# Fitting a minibinder to an ImmA/IrrE family metallo-endopeptidase

How can one small protein complement nonpolar patches, an exposed strand edge and clusters of charge all at once? That is the problem posed by this site on an ImmA/IrrE family metallo-endopeptidase from Actinomycetes. Nothing here was measured in a binding experiment; the structures and outcomes are all computed.

The target sequence is: MNKAALGRLAKEVRKDYGLSEDVSFDPFRWSGENGIPFVSLRDFTADEAAMRRFLVEKPHVWSAALLRDGRRSLVIYNPERSDERIRSDLTHEVAHFEAEHDPSPAWTGADSSCGGTSKAQEEEAAELAGALLVPQEKAKIAVIKGIAPLVVASRYQVSVEMAIWRMKMSGGYAIRERSRRKWSKTG

The starting binder, 66 residues long, is: MTREEQFDAALRYLKDFVDENGDDFDVDHLTVPFPDGSFVILRLNPEGEFGPVRRYFRELRREARR

Backbone model:
């Protein structure tokens, strides 16, 4: 799926939830509407030593886990990351589901090396997640109007890094540079 | 194995991976398959956003040094 198609899919997903392009995407709402639980590691029952390792001792080494048992999926996320990181982590998982990176019959039998992990699938998921979090046209407009990345990050409840990346990938800098050259030459 | 046991096994695998390789690794995920065809995918984003975003900023820092 190319970048334009991923952008259209992001618009359709947001539209299905009645979201204007000025509203941040909520992956927990998506979880509830699609019946795929997103569960905090703190609320999940696991070995105490492993829990201590990844909630207390080394909370920074992981973001989320997808557990798949045939037709059902569960996502367990790291509650020790910032709210902005959790939003992007979970929206990344939403993107894999919405782009149909889920196991199909072909997945389980076709390519054991995939593990939900091909480079092409990760690039698609990144683009789709980014477009869900910060709509492509809004990122572009923010660049053209000179809106700071911090303002974009605050509006969409994402990290400054995510905002910068979305704005860089929007094509708005190229448009702004062309406009500045045009007006500068006449002056 | 139950879902809880499968996730627990995946967390132990991650612990062993981190113990062997430290916290500063350049791997985006680990996949732990089970004999019944189920699996766990662990997303590893230690210092930032998901992989492609993290790699973008790593390349920017590298270019800035040159």
């Amino acid at each position: 799926m190319n970048k334009a198609a991923l952008g259209r899919l992001a618009k359709e997903v947001r539209k299905d939830y009645g979201l204007s392009e000025d509203v941040s995407f909520d992956p927990f709402r998506w979880s509830g509407e699609n019946g795929i639980p997103f569960v905090s590691l703190r609320d999940f029952t696991a070995d105490e030593a492993a829990m201590r390792r990844f909630l207390v001792e080394k909370p920074h080494v992981w973001s989320a886990a997808l557990l798949r048992d045939g037709r059902r999926s569960l996502v367990i996320y790291n509650p020790e990351r910032s709210d902005e990181r959790i939003r992007s982590d979970l929206t990344h998982e939403v993107a894999h589901f919405e782009a149909e990176h889920d196991p199909s019959p072909a997945w389980t039998g076709a390519d054991s090396s995939c593990g939900g992990t091909s480079k092409a699938q990760e690039e698609e998921a990144a683009e789709l997640a980014g477009a869900l979090l910060v709509p492509q046209e809004k990122a572009k407009i923010a660049v053209i109007k000179g809106i700071a990345p911090l303002v974009v990050a605050s509006r969409y409840q994402v990290s400054v890094e995510m905002a910068i990346w979305r704005m860089k990938m929007s094509g708005g800098y190229a448009i702004r540079e062309r406009s500045r050259r045009k007006w500068s030459k006449t002056g | 194995m139950t879902r809880e046991e499968q996730f627990d096994a995946a967390l132990r695998y991650l612990k062993d991976f981190v113990d062997e390789n430290g916290d500063d690794f350049d791997v985006d995920h680990l996949t732990v398959p089970f004999p019944d065809g189920s699996f766990v995918i662990l997303r590893l984003n230690p210092e930032g956003e998901f992989g492609p975003v993290r790699r973008y900023f790593r390349e920017l820092r590298r270019e800035a040094r040159r």

The binder meets the target with two helices, two strands and their connecting loops. Each mutant carries one substitution in the binder and is compared with the working design, meaning the best design so far.

## 1. Leucine 14 to lysine

What happens when the binder's first helix takes the substitution leucine 14 to lysine?

The mutant ranks worse, so leucine stays. Leu14 lies against the target's Phe54 and Trp62, whereas lysine retains only Phe54. Elsewhere, binder Asp23 loses its hydrogen bond to target His60. A charged, flexible chain is probably a poor match for this aromatic patch.

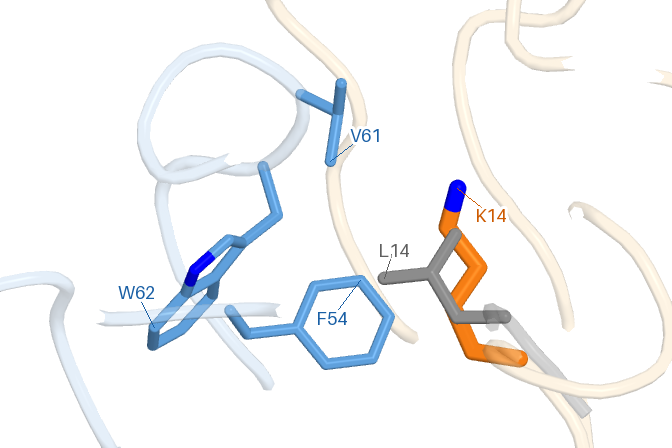
Leucine 14 (gray) to lysine (orange), with the target's Phe54, Val61 and Trp62 in blue. Dashes in these pictures mark polar contacts in a single prediction; the text counts only contacts that most of the models share.

## 2. Arginine 43 to phenylalanine

How does changing arginine 43 to phenylalanine, in the second strand, affect the design?

The ranking is about the same, and arginine is kept. Arg43 forms salt bridges with the target's Glu93 and Glu122 and a hydrogen bond with His96. Phenylalanine gives these up but keeps the backbone pairing with target Ser63 and Ala64. Its new contacts with target Ala65, Leu66 and Gly115 may offset the loss.

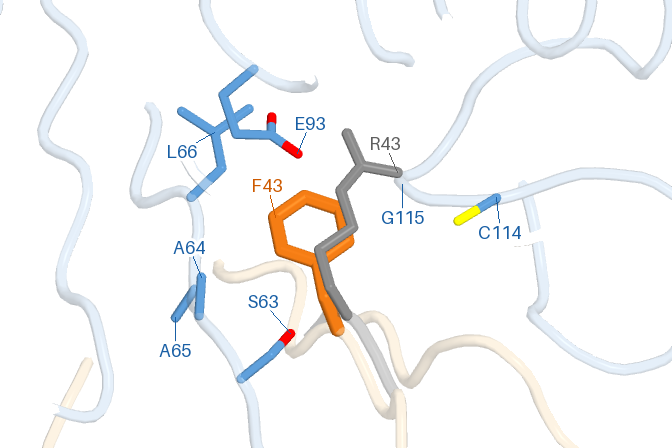
Arginine 43 to phenylalanine, beside target Ser63, Ala64, Ala65, Leu66 and Glu93.

## 3. Leucine 44 to tyrosine

What comes of changing leucine 44 to tyrosine in the adjoining loop?

Predicted binding hardly changes, and the working design stands. Leucine only grazes the target's Val61 and Trp62, while tyrosine rests against Val61. The binder's first helix gains contacts with target Trp62 and Trp107, but binder Asp23 loses its bond to target His60. These changes may cancel.

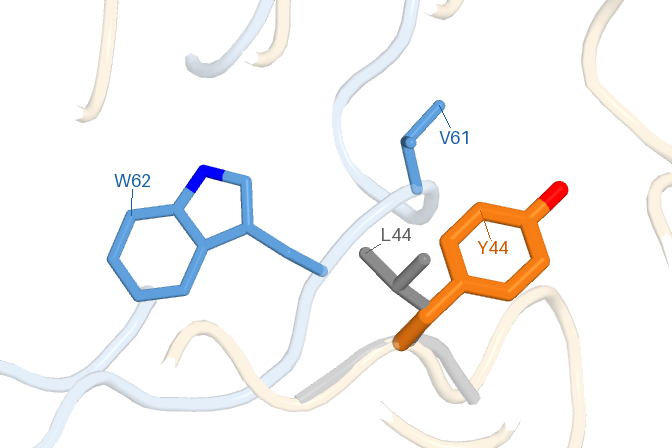
Leucine 44 to tyrosine, near target Val61 and Trp62.

## 4. Phenylalanine 7 to methionine

How does the first-helix substitution phenylalanine 7 to methionine fare?

This mutant outperforms the start in silico and becomes the working design. Phe7 sits among the target's Leu41, Phe44, Ala65, Leu67 and Ile76. Methionine keeps Leu41, Ala65 and Ile76 in this model, and binder Leu11 now reaches target Leu41 too. The contacts alone do not explain the gain, but a flexible nonpolar chain may settle into this pocket more easily than a rigid ring.

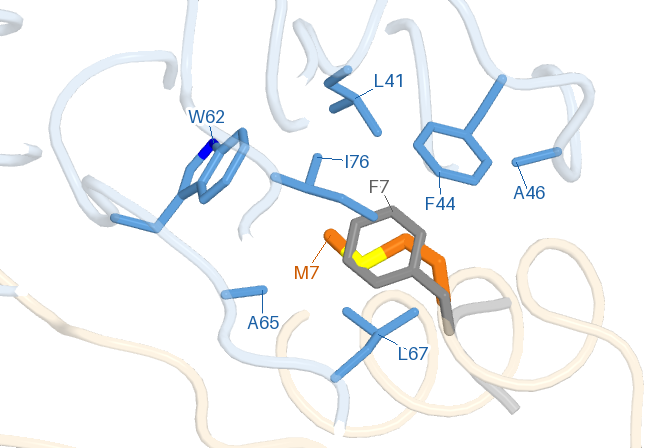
Phenylalanine 7 to methionine, among target Leu41, Phe44, Ala65, Leu67 and Ile76.

## 5. Arginine 43 to phenylalanine, with Met7

With Met7 in the binder, what does arginine 43 to phenylalanine do?

It ranks level with the working design and is set aside. The ring again trades salt bridges to the target's Glu93 and Glu122 for nonpolar contact with Ala65 and Leu66. The backbone pairing survives, which suggests that it does not depend on the charge.

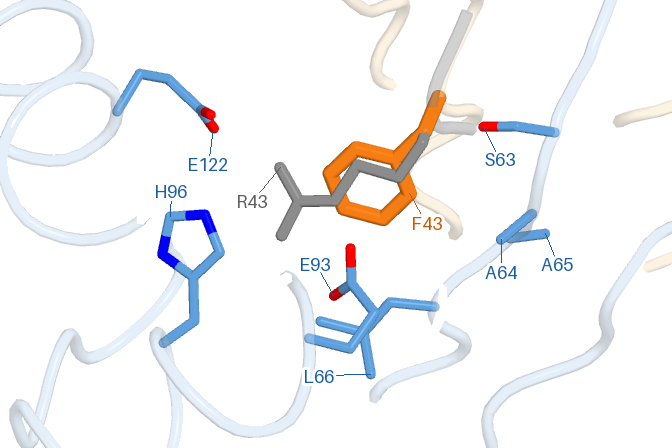
Arginine 43 to phenylalanine, with target Ala65, Leu66, Glu93, His96 and Glu122.

## 6. Proline 46 to tryptophan

What is the effect of proline 46 to tryptophan, in a binder loop?

The mutant is expected to bind about equally well, so proline remains. Proline sits at the fringe of the target's His60 and Val61. Tryptophan makes fuller contact with Val61, and binder Arg55 gains a salt bridge to target Glu123, but these additions appear to be worth little.

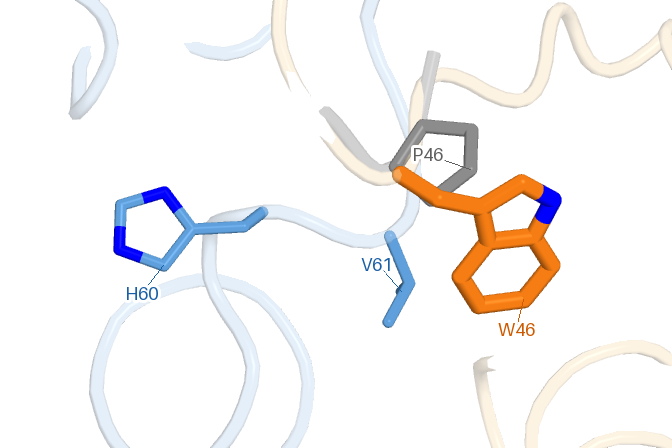
Proline 46 to tryptophan, beside target His60 and Val61.

## 7. Arginine 12 to glutamine

Where does arginine 12 to glutamine, in the first helix, rank?

It ranks about the same and is not adopted. In the working design, Arg12 forms a salt bridge with the target's Asp47, while glutamine finds no lasting partner. Water competes well for charged groups, which may explain why this pair is dispensable.

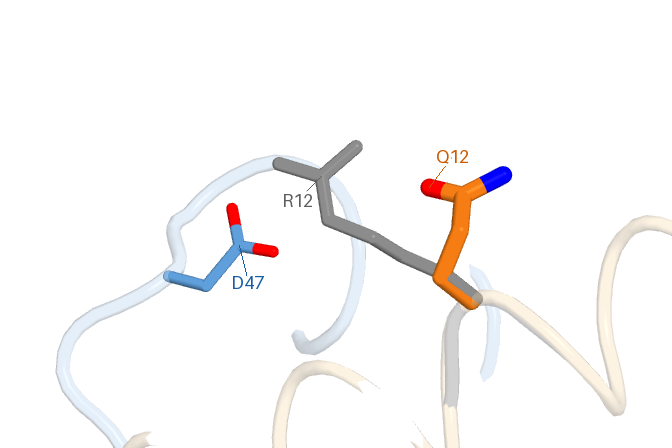
Arginine 12 to glutamine, with target Asp47.

## 8. Threonine 31 to isoleucine

What follows from changing threonine 31 to isoleucine in the first strand?

Performance in silico is essentially unchanged, and threonine stays. Thr31 makes a hydrogen bond to the backbone of target Gly116. Isoleucine is similarly branched but has no hydroxyl, and it makes no consistent target contact. The bond to this loop therefore seems to contribute little.

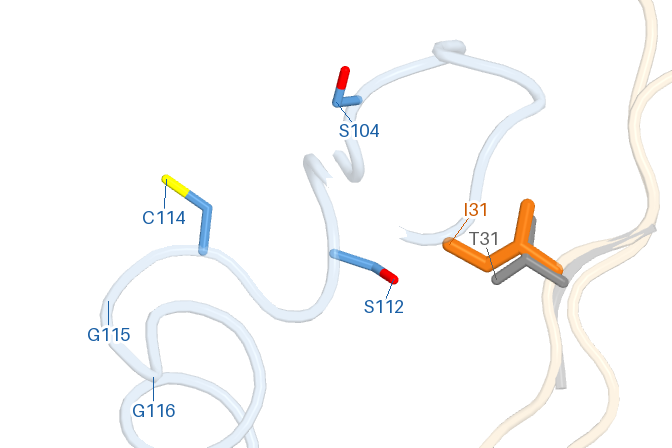
Threonine 31 to isoleucine, near target Cys114, Gly115 and Gly116.

## 9. Valine 40 to lysine

How does the design respond to valine 40 to lysine, in the second strand?

The mutant is predicted to bind far more weakly and is dropped. Val40 rests against the target's Leu67, between binder residues that pair with the target's strand. With lysine, the binder cannot be placed reliably, so there are no new contacts to interpret. A plausible cause is the cost of burying a charge against a nonpolar surface.

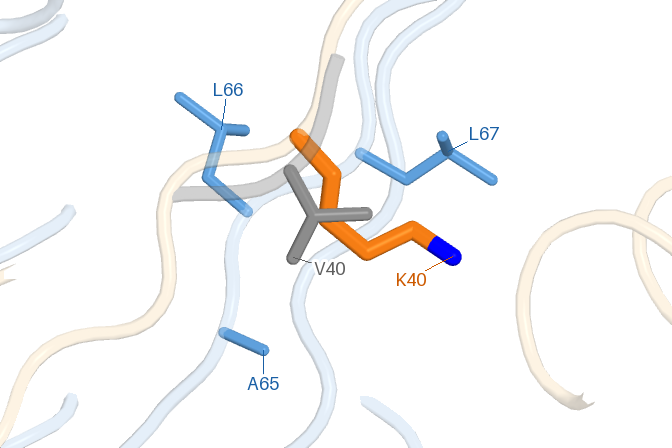
Valine 40 to lysine, with target Ala65, Leu66 and Leu67.

## 10. Arginine 43 to proline

What does arginine 43 to proline do in the same strand?

It underperforms in silico by a wide margin, and arginine is retained. Proline still touches the target's Ala64 and keeps a hydrogen bond to Ser63, but the backbone-to-backbone pairing with those residues disappears, along with the salt bridges. Phenylalanine loses the same salt bridges without penalty, so the backbone is the likelier cause. Proline has no amide hydrogen to donate, and its ring restricts the shape of a strand.

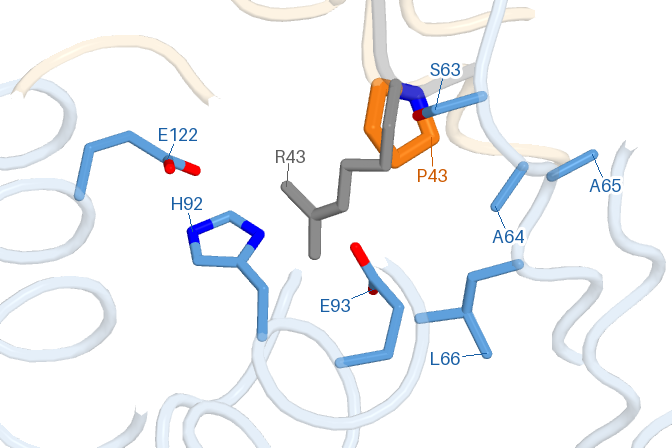
Arginine 43 to proline, beside target Ser63, Ala64, Glu93 and Glu122.

## 11. Glutamate 4 to alanine

What happens with glutamate 4 to alanine, early in the first helix?

No real change in affinity is predicted, and glutamate stays. Glu4 leans on the target's Phe44, which the shorter alanine scarcely reaches. Elsewhere, binder Asn45 gains a hydrogen bond to target Asp89. The lost contact is apparently either minor or compensated.

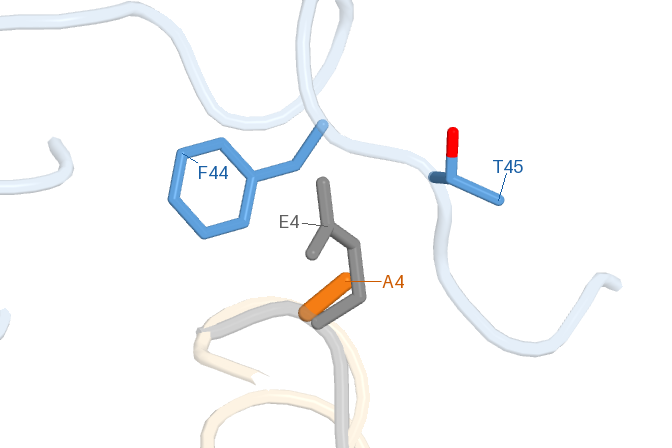
Glutamate 4 to alanine, near target Phe44 and Thr45.

## 12. Arginine 55 to leucine

How does arginine 55 to leucine, in the second helix, compare?

The two rank alike, leaving the working design in place. Arg55 only brushes the target's Glu123, and leucine has no persistent contact. This position probably lies too far toward the rim for its chemistry to matter much.

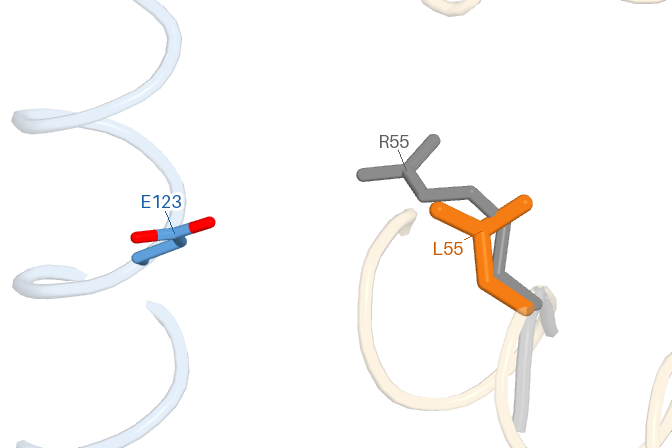
Arginine 55 to leucine, with target Glu123.

## 13. Aspartate 8 to asparagine

What results from aspartate 8 to asparagine, in the first helix?

Expected binding is much the same, so aspartate is kept. Asp8 makes a hydrogen bond to the backbone of target Asp47. The neutral amide bonds instead to the backbone of target Thr45 and touches Ala46, while binder Leu11 loses contact with target Leu41 and Phe54. This target loop seems to accept either polar group.

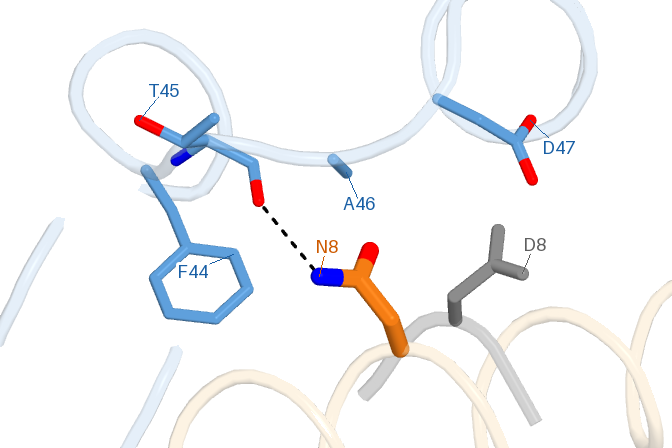
Aspartate 8 to asparagine, beside target Thr45, Ala46 and Asp47.

## 14. Proline 52 to alanine

How does proline 52 to alanine, in the second helix, perform?

It matches the working design in silico and is not carried forward. Proline contacts the target's Glu123 and Ala126, whereas alanine only skims Ala126 and Trp165. Its neighbors may make up the difference: binder Phe50 gains contact with target Trp165, and binder Val53 with target Glu161 and Met162.

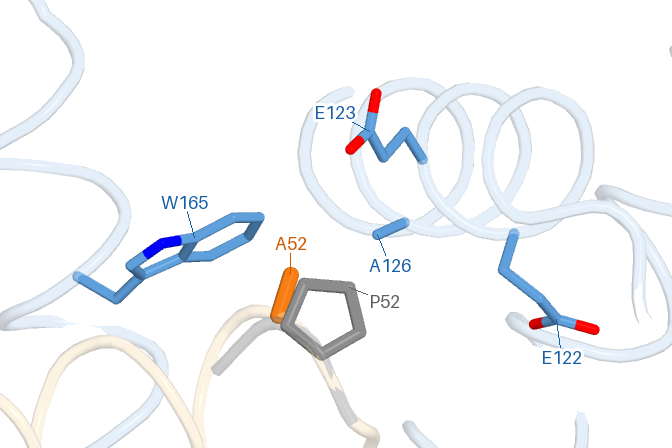
Proline 52 to alanine, near target Glu123, Ala126 and Trp165.

## 15. Glycine 48 to aspartate

What does the loop substitution glycine 48 to aspartate bring?

The ranking scarcely moves, and glycine remains. The backbone of Gly48 makes a hydrogen bond with the target's Arg81. Aspartate loses that bond and has only glancing contact with target Arg81 and Arg85. Although the charges are complementary, no salt bridge forms in the model.

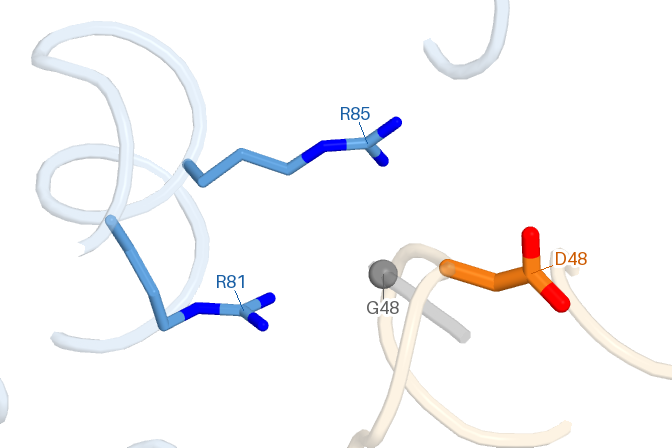
Glycine 48 to aspartate, with target Arg81 and Arg85.

## 16. Phenylalanine 39 to asparagine

Where does phenylalanine 39 to asparagine, in the second strand, leave the design?

The mutant is predicted to bind about as tightly, and phenylalanine stays. The ring covers the target's Arg68, Pro103, Ser104 and Pro105. Asparagine sheds that packing but preserves the backbone pairing with Arg68. As at binder position 43, the main chain seems to count for more than the side chain.

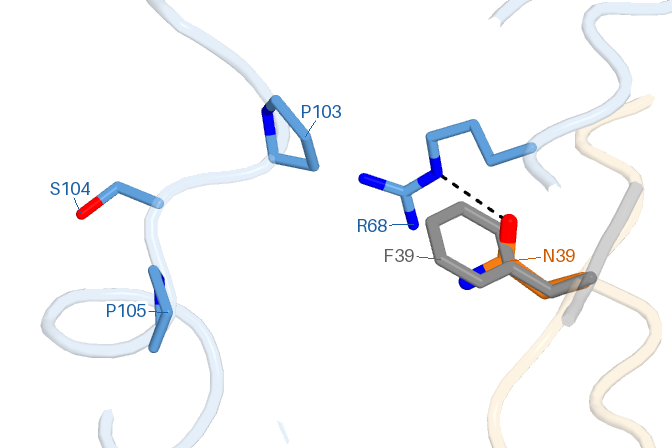
Phenylalanine 39 to asparagine, beside target Arg68, Pro103, Ser104 and Pro105.

## 17. Arginine 43 to lysine

What is the outcome of arginine 43 to lysine?

It ranks on a par with the working design, which keeps arginine. Lysine preserves the backbone pairing and the salt bridges to the target's Glu93 and Glu122, but lacks arginine's hydrogen bonds to target His96 and Thr117. Those side-chain hydrogen bonds appear to be optional.

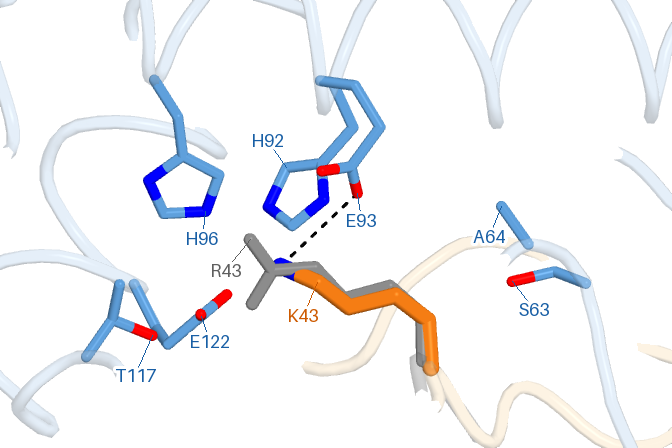
Arginine 43 to lysine, among target Glu93, His96, Thr117 and Glu122.

## 18. Arginine 3 to phenylalanine

How does arginine 3 to phenylalanine, in the first helix, fare?

The mutant is expected to be a stronger binder and becomes the working design. Arg3 lies against the target's Phe44, Leu67 and Leu74, with its positive charge close to that of target Arg72. Phenylalanine keeps Leu67 and Leu74, leaves Phe44, and settles against target Asp69 and Arg72. The gain plausibly comes from removing the repulsion while giving the leucines a nonpolar partner.

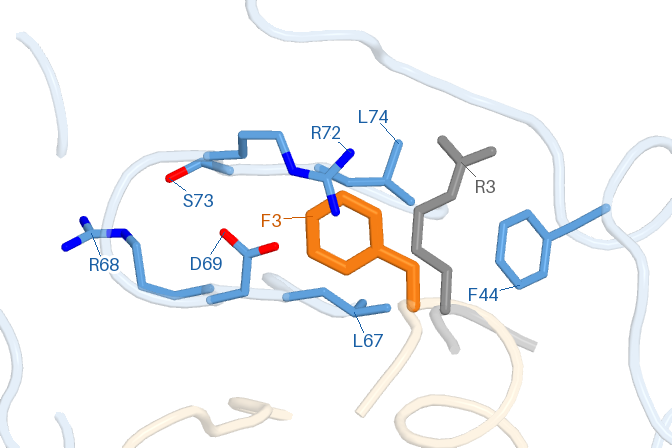
Arginine 3 to phenylalanine, with target Leu67, Asp69, Arg72 and Leu74.

## What this target wants from a binder

The best design overall combines phenylalanine 7 to methionine with arginine 3 to phenylalanine. It ranks far better than the start, and its interface is predicted with confidence.

Its sequence is: MTFEEQMDAALRYLKDFVDENGDDFDVDHLTVPFPDGSFVILRLNPEGEFGPVRRYFRELRREARR

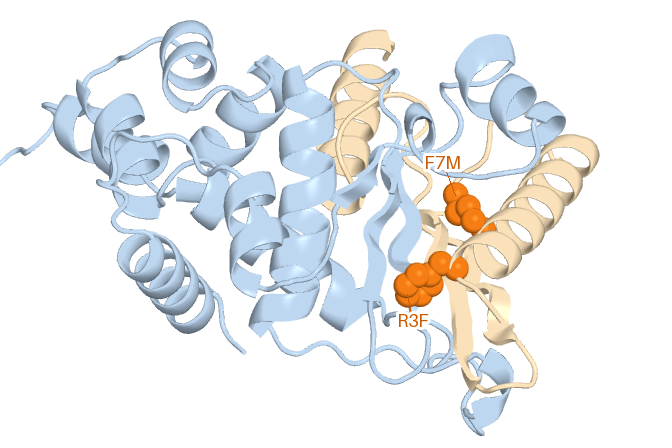
The final complex, with the target pale blue, the binder pale orange and the substituted side chains, Phe3 and Met7, as orange spheres.

The predictions favor a nonpolar face on the binder's first helix. Phenylalanine suits position 3, beside the target's Leu67, Leu74 and Arg72. Methionine is preferred to phenylalanine at position 7, where the final model has it touching target Phe44, Ala65, Leu67 and Ile76. Leucine suits position 14, against target Phe54 and Trp62.

They also favor a second strand whose backbone pairs with the target through binder positions 39, 41 and 43, with a nonpolar side chain such as valine at position 40. Side chains at 39 and 43 have more freedom: phenylalanine or asparagine serves at the former, and arginine, lysine or phenylalanine at the latter.

Farther along the binder, Glu49 pairs with target Arg85, Phe50 nestles among target His92, Ala126 and Met162, and Val53 and Tyr56 cover target Trp165. These binder positions are not varied here, so their importance is inferred from contacts alone.

Extra bulk in the loop and changes to peripheral charges bring no predicted benefit in these mutants. What the predictions disfavor is a positive charge at binder positions 3, 14 or 40, and a proline that interrupts the strand pairing at position 43.